The surface this antibody covers is a mix of helix, strand and loop, where exposed hydrophobic side chains lie among polar groups and open stretches of backbone. It belongs to a VOC family protein from Enterobacterales, and the binder is an antibody Fv, numbered sequentially along each chain. All structures and outcomes here come from computation, and none has been measured.

The target sequence: MPGIIHHVSITCTDIAASQSFYQLLGFIPSKIYEDNQCIIVLLKGKNSCVELFNFKLVAIGKFEAKKLESIGLTHIGIKTDDLAITNGILTNAGYQCNEYQEARMGGFRYFFTSDPDGNLVEIIEEK

The starting design: VH: EVQLVESGGGLVQPGGSLRLSCAASGFTILLNLMHWVRQAPGKGLEWVASIFGLSEITYYADSVKGRFTISADTSKNTAYLQMNSLRAEDTAVYYCARDKLPKSPFFAFDYWGQGTLVTVSS VL: DIQMTQSPSSLSASVGDRVTITCRASQSGSTKVAWYQQKPGKAPKLLIYSDSTLQSGVPSRFSGSRSGTDFTLTISSLQPEDFATYYCQQYNLLNDITLTFGQGTKVEIK

The predicted pose of the binder on its target:
Amino acid sequence: MPGIIHHVSITCTDIAASQSFYQLLGFIPSKIYEDNQCIIVLLKGKNSCVELFNFKLVAIGKFEAKKLESIGLTHIGIKTDDLAITNGILTNAGYQCNEYQEARMGGFRYFFTSDPDGNLVEIIEEK
Amino acid sequence: EVQLVESGGGLVQPGGSLRLSCAASGFTILLNLMHWVRQAPGKGLEWVASIFGLSEITYYADSVKGRFTISADTSKNTAYLQMNSLRAEDTAVYYCARDKLPKSPFFAFDYWGQGTLVTVSS
Amino acid sequence: DIQMTQSPSSLSASVGDRVTITCRASQSGSTKVAWYQQKPGKAPKLLIYSDSTLQSGVPSRFSGSRSGTDFTLTISSLQPEDFATYYCQQYNLLNDITLTFGQGTKVEIK
């Protein structure tokens, strides 16, 4: 049986701020869990989910900006039907968006933005 | 100014169908979570269905699942409720409402239409 | 189904009275409650969301609070325009979204 990516998981300094960002990309809360250690919000998208964690007893660590050449997970790619509309939604809400680029591999255009914790998010429109 | 205007209500026989419309102005339904809520005469409020415009994800109350379909036409800025296999207990005023999501992380119905009456009677 | 049990179902009060309306959720959890006012023949109007946050344009005499699964709407000094039916509303995020209203509390003039 082939696997399908169900979700990516992101630990957040402020779960409400991260929730507001990913909601503008078409994700909506579907499940919430809370105990004395953490809050978990599963945001459901059309084909996959973004899972947000906040840990109550852990000191907020410093954000370290990711680069494409950094070893490990580098970014989340999110497909849109319209790159310009998504860019407008994000910029109207005050998020910084990089300039559009053509994919090195061809077949799509994209731009990068960052979520509230500085995780790289690539917004993709396939040709 | 935010406005929601429902239409399409009327008298229908059991087993019949109706399509309700919710025309929105002052905002785009593409960027919003939209709801249908009904109120039977002399009764309380009952949530019916929701649609999130950006992803077209839909949710339904158990009482209508399989019979009702919510949809949206972003080019007309209008949400719809297709109601099939209608029963007497579906008789109600049907409101459409806008949610504070996605701009807020909290659900709340911050704007409501005036309602449209659906009567299901033999 | 998740249920919101609202009490009282009705009450009589005079202008200037302090009014308290309670909802109890059938399940404990981290869900938030909203409160609505509805006058006869009108659509509901949002008063309070996220348990205690006042909606823009709503008078400060309205307040909301939470204790466990008990949620309270308080009107500190009832005004003539406050005679209406009040509903609490909760969303359930245990397995996709379900939204549930309480059965309503009618506030009538004494």
């Amino acid at each position: 049986m082939p696997g399908i990516i169900h979700h990516v998981s992101i630990t957040c300094t402020d779960i409400a701020a991260s929730q507001s960002f990913y909601q503008l990309l078409g994700f909506i809360p579907s499940k919430i869990y809370e105990d004395n250690q953490c809050i978990i919000v599963l945001l459901k998208g059309k084909n996959s989910c973004v899972e947000l964690f906040n840990f109550k007893l852990v000191a907020i660590g410093k954000f370290e900006a990711k680069k494409l050449e950094s070893i490990g997970l580098t970014h989340i790619g999110i497909k849109t039907d319209d790159l310009a509309i998504t860019n407008g939604i994000l910029t109207n809400a005050g998020y910084q968006c990089n300039e559009y680029q053509e994919a090195r591999m061809g077949g799509f255009r994209y731009f990068f933005t960052s979520d509230p914790d500085g995780n790289l998010v690539e917004i993709i429109e396939e040709k | 100014e935010v406005q929601l205007v429902e239409s399409g209500g009327g008298l229908v026989q059991p087993g019949g169908s109706l399509r309700l419309s919710c025309a929105a102005s002052g905002f785009t339904i593409l960027l919003n979570l939209m709801h249908w809520v009904r109120q039977a005469p002399g009764k309380g409020l009952e949530w019916v269905a929701s649609i999130f415009g950006l992803s077209e994800i839909t949710y339904y109350a158990d009482s209508v699942k399989g019979r009702f379909t919510i949809s949206a036409d972003t080019s007309k800025n209008t949400a719809y409720l297709q109601m099939n296999s209608l029963r007497a207990e579906d008789t109600a005023v049907y409101y459409c409402a806008r949610d504070k999501l996605p701009k807020s992380p909290f659900f709340a119905f911050d704007y409501w239409g005036q309602g449209t009456l659906v009567t299901v009677s033999s | 189904d998740i249920q919101m049990t609202q009490s009282p179902s009705s009450l009589s009060a005079s202008v200037g009275d302090r009014v308290t309306i309670t909802c109890r959720a059938s399940q404990s959890g981290s869900t938030k409650v909203a409160w609505y006012q509805q006058k006869p023949g009108k659509a509901p109007k949002l008063l309070i969301y996220s348990d205690s946050t006042l909606q823009s344009g709503v008078p400060s005499r309205f307040s909301g609070s939470r204790s466990g699964t008990d949620f309270t709407l308080t009107i500190s000094s009832l005004q003539p325009e406050d005679f209406a039916t009040y509903y609490c509303q909760q969303y359930n995020l245990l397995n996709d979204i379900t939204l549930t209203f309480g059965q309503g509390t009618k506030v009538e003039i004494k």

At the start, the heavy-chain loops lie across the target from A16 to P29 and also reach K44, G45 and I89. Light-chain CDR-L3 runs beside the target strand from P29 to I32. Each step makes one or two substitutions in the running best and is compared with it.

## Step 1: Heavy-chain S55M + light-chain L93E

What happens when methionine and glutamate replace these two contact residues? Heavy-chain S55, in CDR-H2, hydrogen bonds to the backbone of target G26. Light-chain L93, in CDR-L3, lies along target P29 to I32 and shares a backbone hydrogen bond with I32.

The modelled interface deteriorates sharply, and no reliable binding position emerges. Methionine lacks serine's hydroxyl, and glutamate brings charge to a partly hydrophobic patch, so either could be responsible.

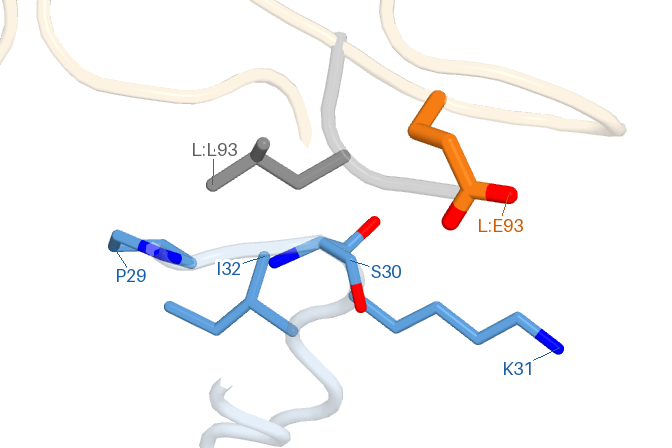
Light-chain L93E, overlaid on the earlier pose beside target P29 to I32, with the old side chain gray, the new one orange and target residues blue. Here and below, any dashes link polar atoms that lie close in one sampled model; the text counts only contacts that most of the models share.

## Step 2: Heavy-chain S55R

Can arginine stand in for the serine that bonds to target G26?

The substitution is computed to be strongly unfavorable, leaving the antibody's placement uncertain. A long side chain probably cannot reproduce serine's short reach to the backbone, which would also fit the methionine result. Nearby target K46 may repel the added positive charge too.

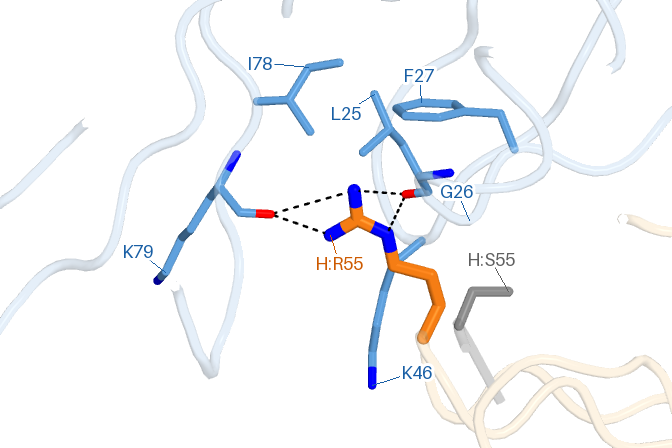
Heavy-chain S55R near target G26, F27 and K46.

## Step 3: Heavy-chain I57E + P102D

How do acidic side chains fare in CDR-H2 and CDR-H3? I57 rests against target K44 and G45, while P102 leans on target Q23 and hydrogen bonds to it through its own backbone.

This pair is computed to be highly unfavorable, with no dependable model of the complex. Glutamate might have paired with the lysine, but it gives up isoleucine's nonpolar surface, and losing proline may loosen CDR-H3.

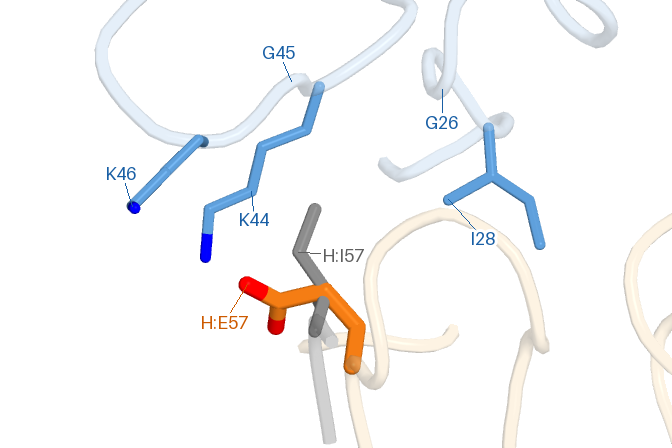
Heavy-chain I57E beside target K44, G45 and K46.

## Step 4: Heavy-chain L54Y

Is there room for an aromatic ring where L54, in CDR-H2, meets target L24 and G26?

The modelled interface deteriorates. Tyrosine contacts target L25, G26 and I89 and hydrogen bonds to T86, while heavy-chain E56 gains a salt bridge to target K46. However, heavy-chain L33 and light-chain I97 both leave target I28. The ring may shift the antibody, though these contacts alone don't explain the decline.

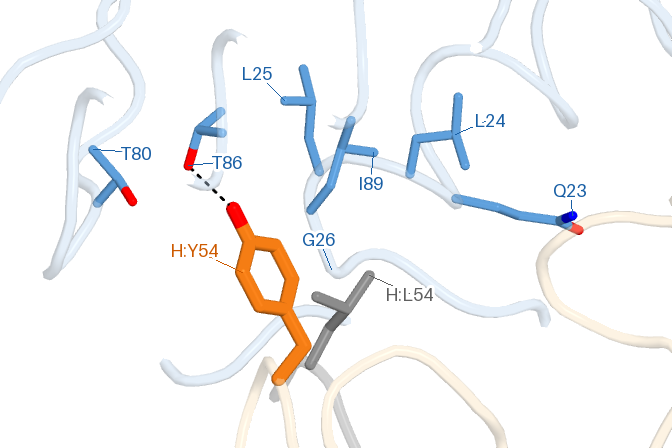
Heavy-chain L54Y among target L24, L25, G26, T86 and I89.

## Step 5: Heavy-chain L54G + I57T

What about smaller residues in CDR-H2? L54 covers target L24 and G26, and I57 covers target K44 and G45.

Here the modelled interface deteriorates severely, and the antibody finds no convincing position. Glycine removes a side chain and threonine makes the other more polar, so lost hydrophobic contact is a plausible cause.

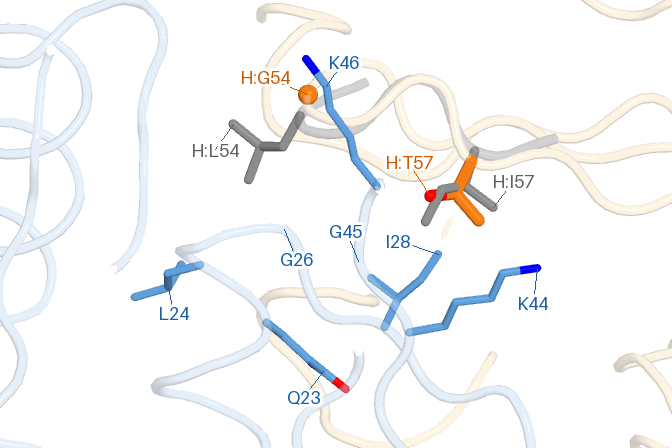
Heavy-chain L54G + I57T near target L24, G26, K44 and G45.

## Step 6: Heavy-chain L33Y + I57V

Does enlarging one side chain while trimming another suit this surface? L33, in CDR-H1, touches target I28, and I57 sits against target K44 and G45.

The combination is computed to be very unfavorable and yields no trustworthy pose. Tyrosine may crowd target I28, or valine may reach its partners less well. The two effects cannot be separated.

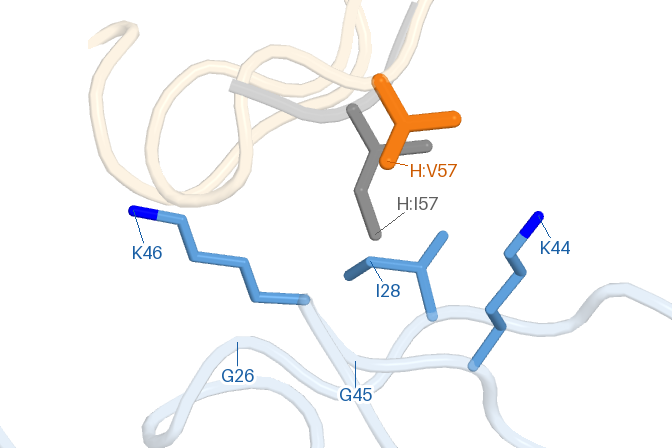
Heavy-chain I57V near target I28, K44 and G45.

## Step 7: Heavy-chain L54K + light-chain L94V

What do lysine and valine make of these two leucine sites? Heavy-chain L54 contacts target L24 and G26, while light-chain L94, in CDR-L3, only grazes target K31.

Together they are computed to be unfavorable. The lysine lies along target L24 to G26, and the valine remains peripheral. Heavy-chain L31, F52 and I57 pick up contacts, but heavy-chain L101, P102 and S104 lose their hold on target Q23. Those losses, which include backbone hydrogen bonds, probably outweigh the gains.

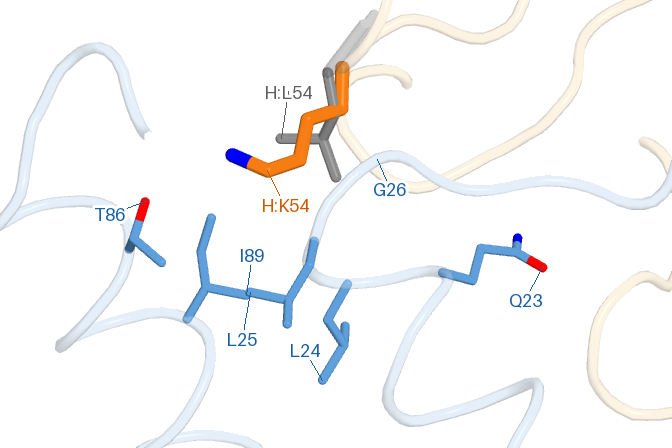
Heavy-chain L54K beside target L24, L25 and G26.

## Step 8: Heavy-chain L31V + F52R

How does the design respond to a shorter residue in CDR-H1 and a charged one in CDR-H2? L31 touches target I89, and the F52 ring spreads over target G26, F27 and I28.

The modelled interface deteriorates badly, with no settled placement. Arginine seems a poor match for the largely nonpolar patch under the ring, although valine may contribute.

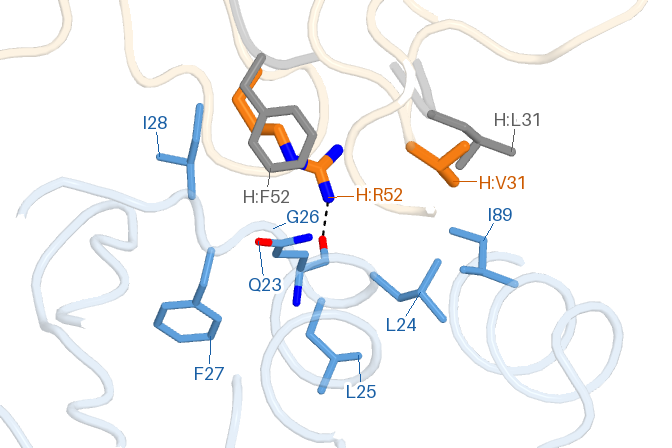
Heavy-chain L31V + F52R with target G26, F27, I28 and I89.

## Step 9: Heavy-chain L31R + F107Y

What follows from an arginine in CDR-H1 and an added hydroxyl in CDR-H3? L31 rests on target I89, and F107 just brushes target P29.

The modelled interface improves, and both substitutions enter the running best. Arginine keeps the contact with target I89, presumably through its hydrocarbon stem. Tyrosine settles against target P29 and hydrogen bonds to its backbone. Heavy-chain S55 reaches target G45 and heavy-chain E56 forms a salt bridge with target K46. Meanwhile, heavy-chain L54 leaves target L24, and heavy-chain L33 and light-chain I97 leave target I28. The new polar contacts may explain the gain, but neither substitution can be credited alone.

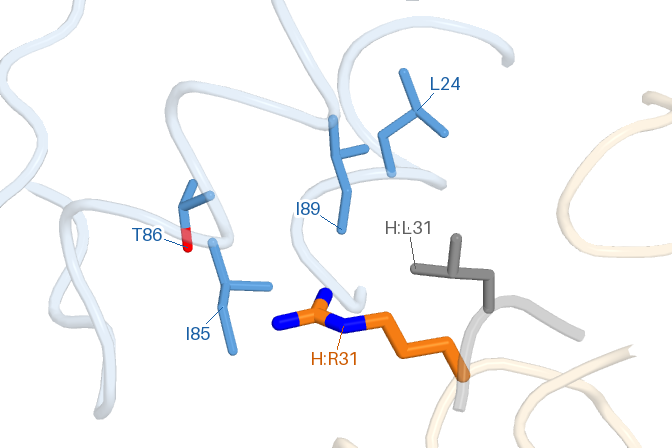
Heavy-chain L31R near target L24, I85, T86 and I89.

## Step 10: Heavy-chain F52Q + P105V

Can glutamine and valine take over from two ring-shaped residues? F52 now covers target G26 and I28. P105, in CDR-H3, sits on target A16 and Q19, with a backbone hydrogen bond to Q19.

The pair is computed to be strongly unfavorable. Glutamine retains only target I28, and valine touches target A16, Q19 and S20 without the hydrogen bond. Also gone are the heavy-chain E56 salt bridge and a backbone bond between light-chain D96 and target S30. As in step 8, losing the aromatic ring is a suspect, and proline may be needed to shape its loop.

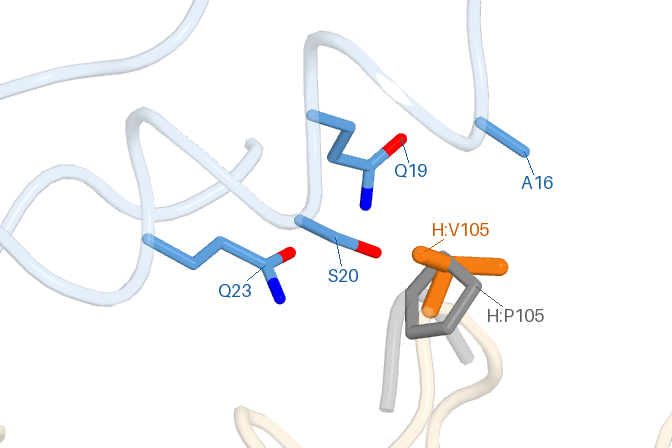
Heavy-chain P105V against target A16, Q19, S20 and Q23.

## Step 11: Light-chain S30Y

What does tyrosine do in CDR-L1, where the serine makes only glancing contact with target I32 and E34?

This substitution is computed to be favorable and joins the running best. The tyrosine nestles against target I15, Q19, I39 and V41. It hydrogen bonds to target Q19 and the backbone of A16, and its own backbone bonds to target E34. It appears to fill a hydrophobic recess between helix and strands that serine could not reach, while satisfying polar groups there.

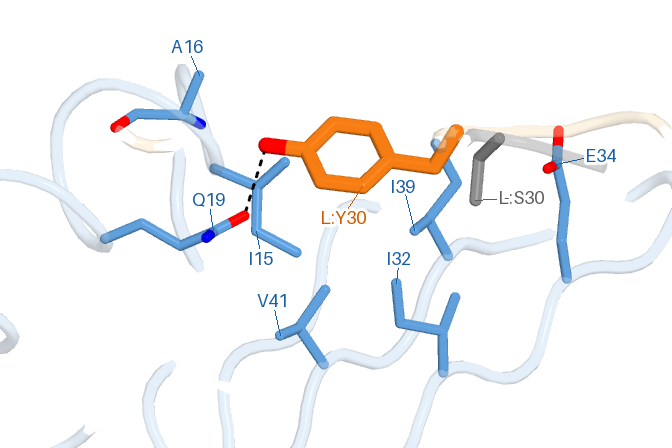
Light-chain S30Y among target I15, A16, Q19, E34, I39 and V41, with the old binder overlaid on the new pose.

## Step 12: Heavy-chain I57V + L101P

How do valine and proline fare around target I28? I57 now touches that residue along with target K44 and G45. L101, in CDR-H3, spans target Q23, I28 and P29.

The modelled interface deteriorates greatly. Valine keeps isoleucine's partners, but proline makes no lasting contact. Despite small gains elsewhere, heavy-chain P105 loses target A16 and its bond to Q19, and heavy-chain E56 draws back from target K46. This pattern points toward the proline without isolating it.

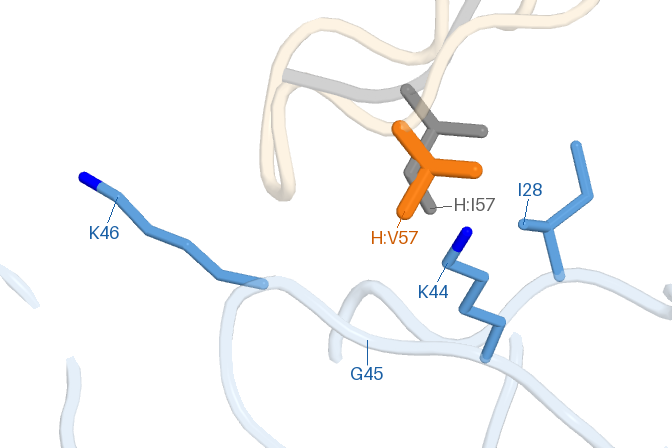
Heavy-chain I57V beside target I28, K44 and G45.

## Step 13: Heavy-chain L54S + K103N

Do small polar residues suit two positions at the rim? L54 by now only skims target G26, and K103, in CDR-H3, lightly touches target S20 and L24.

The change is computed to be highly unfavorable. Both new residues remain marginal, while heavy-chain E56 and Y107 lose their close fit against target K46 and P29, respectively. These modest shifts don't explain so large a decline.

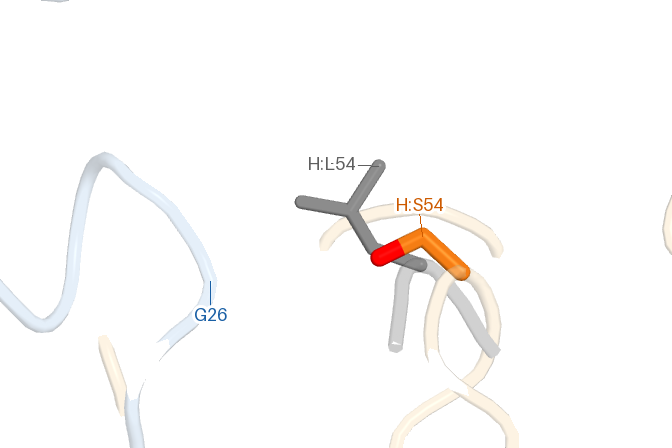
Heavy-chain L54S near target G26.

## Step 14: Heavy-chain L101P

What does proline do by itself in place of the leucine spanning target Q23, I28 and P29?

Even alone, it makes the modelled interface deteriorate sharply. Proline has no stable partner, and heavy-chain P105 comes away from target A16 and Q19. New contacts from heavy-chain L54, K103 and F106 do not compensate. Proline probably both removes a central hydrophobic contact and reshapes CDR-H3, which could account for step 12.

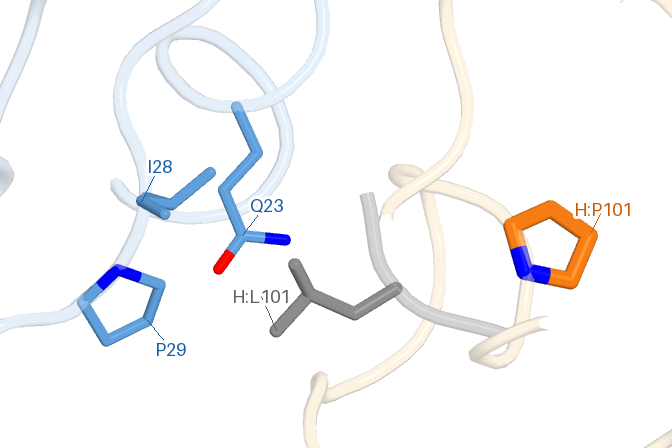
Heavy-chain L101P with target Q23, I28 and P29.

## Step 15: Heavy-chain L101P + F106Y

What if that proline comes with a tyrosine further along CDR-H3? In the running best, L101 lies on target Q23, I28 and P29, and F106 touches target A16.

The result is again computed to be strongly unfavorable. Neither new residue holds a contact, and heavy-chain S104 and P105 lose their backbone bonds to target Q23 and Q19. Since proline suffices for a large decline, this says little about the tyrosine.

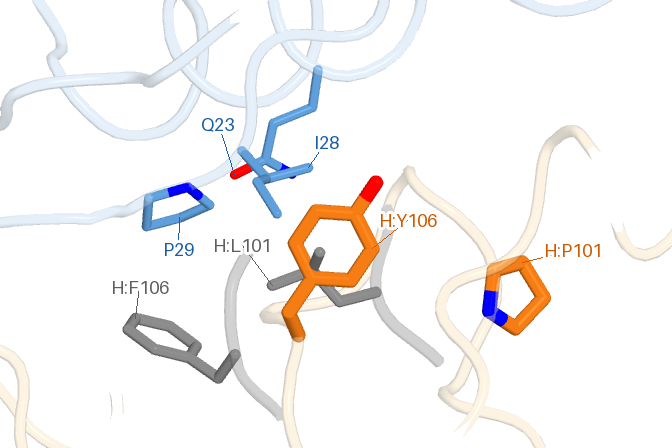
Heavy-chain L101P + F106Y with target Q23, I28 and P29, the old binder overlaid on the new pose.

## Step 16: Light-chain T31F

How does another aromatic residue fare in CDR-L1, where T31 grazes target I32?

The modelled interface is essentially unchanged, so the running best keeps its threonine. Phenylalanine finds no consistent partner, which suggests that the ring has no recess to fill here.

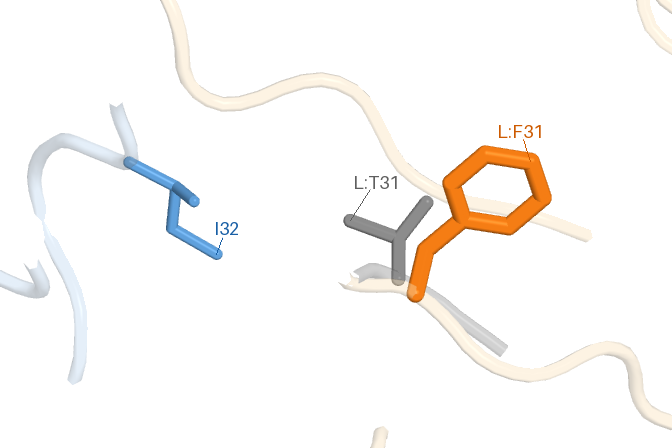
Light-chain T31F near target I32.

## What this target wants

The best design overall comes from step 11 and carries heavy-chain L31R + F107Y and light-chain S30Y. Its modelled interface improves on the start and is predicted with confidence.

The final sequence: VH: EVQLVESGGGLVQPGGSLRLSCAASGFTILRNLMHWVRQAPGKGLEWVASIFGLSEITYYADSVKGRFTISADTSKNTAYLQMNSLRAEDTAVYYCARDKLPKSPFYAFDYWGQGTLVTVSS VL: DIQMTQSPSSLSASVGDRVTITCRASQSGYTKVAWYQQKPGKAPKLLIYSDSTLQSGVPSRFSGSRSGTDFTLTISSLQPEDFATYYCQQYNLLNDITLTFGQGTKVEIK

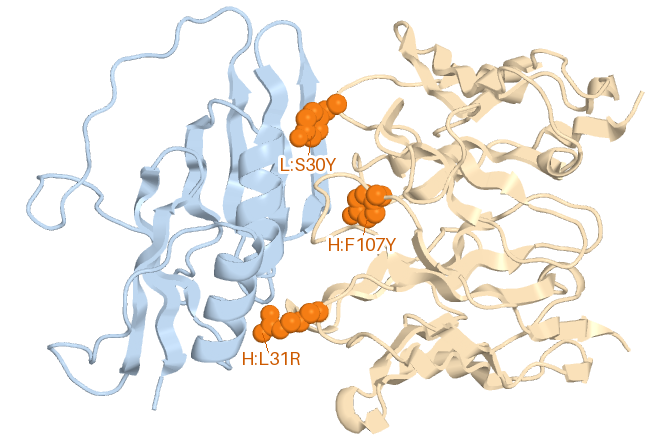
The whole final complex, with the target pale blue, the binder pale orange and side chains that differ from the start as orange spheres.

The predictions favor hydrophobic cover over target G26 to I32, supplied by heavy-chain F52, I57 and L101 and light-chain L93. They also favor tyrosine at light-chain position 30, where it combines contact with target I15, I39 and V41 with hydrogen bonding. Heavy-chain R31 and Y107, beside target I89 and P29, are favored as a pair.

The polar contacts worth keeping in these models are the small heavy-chain S55 bonding to target G26, the acidic heavy-chain E56 beside target K46, and the CDR-H3 backbone at P102, S104 and P105 bonding to target Q23 and Q19.

The clearest things to avoid are proline at heavy-chain 101 and arginine at heavy-chain 55, with tyrosine at heavy-chain 54 a lesser liability. Polar or charged replacements for heavy-chain F52, L54 and I57 or light-chain L93 also look risky, though they appear only in pairs. Added bulk is predicted to help where it fills a recess and finds hydrogen-bond partners without disturbing the existing fit.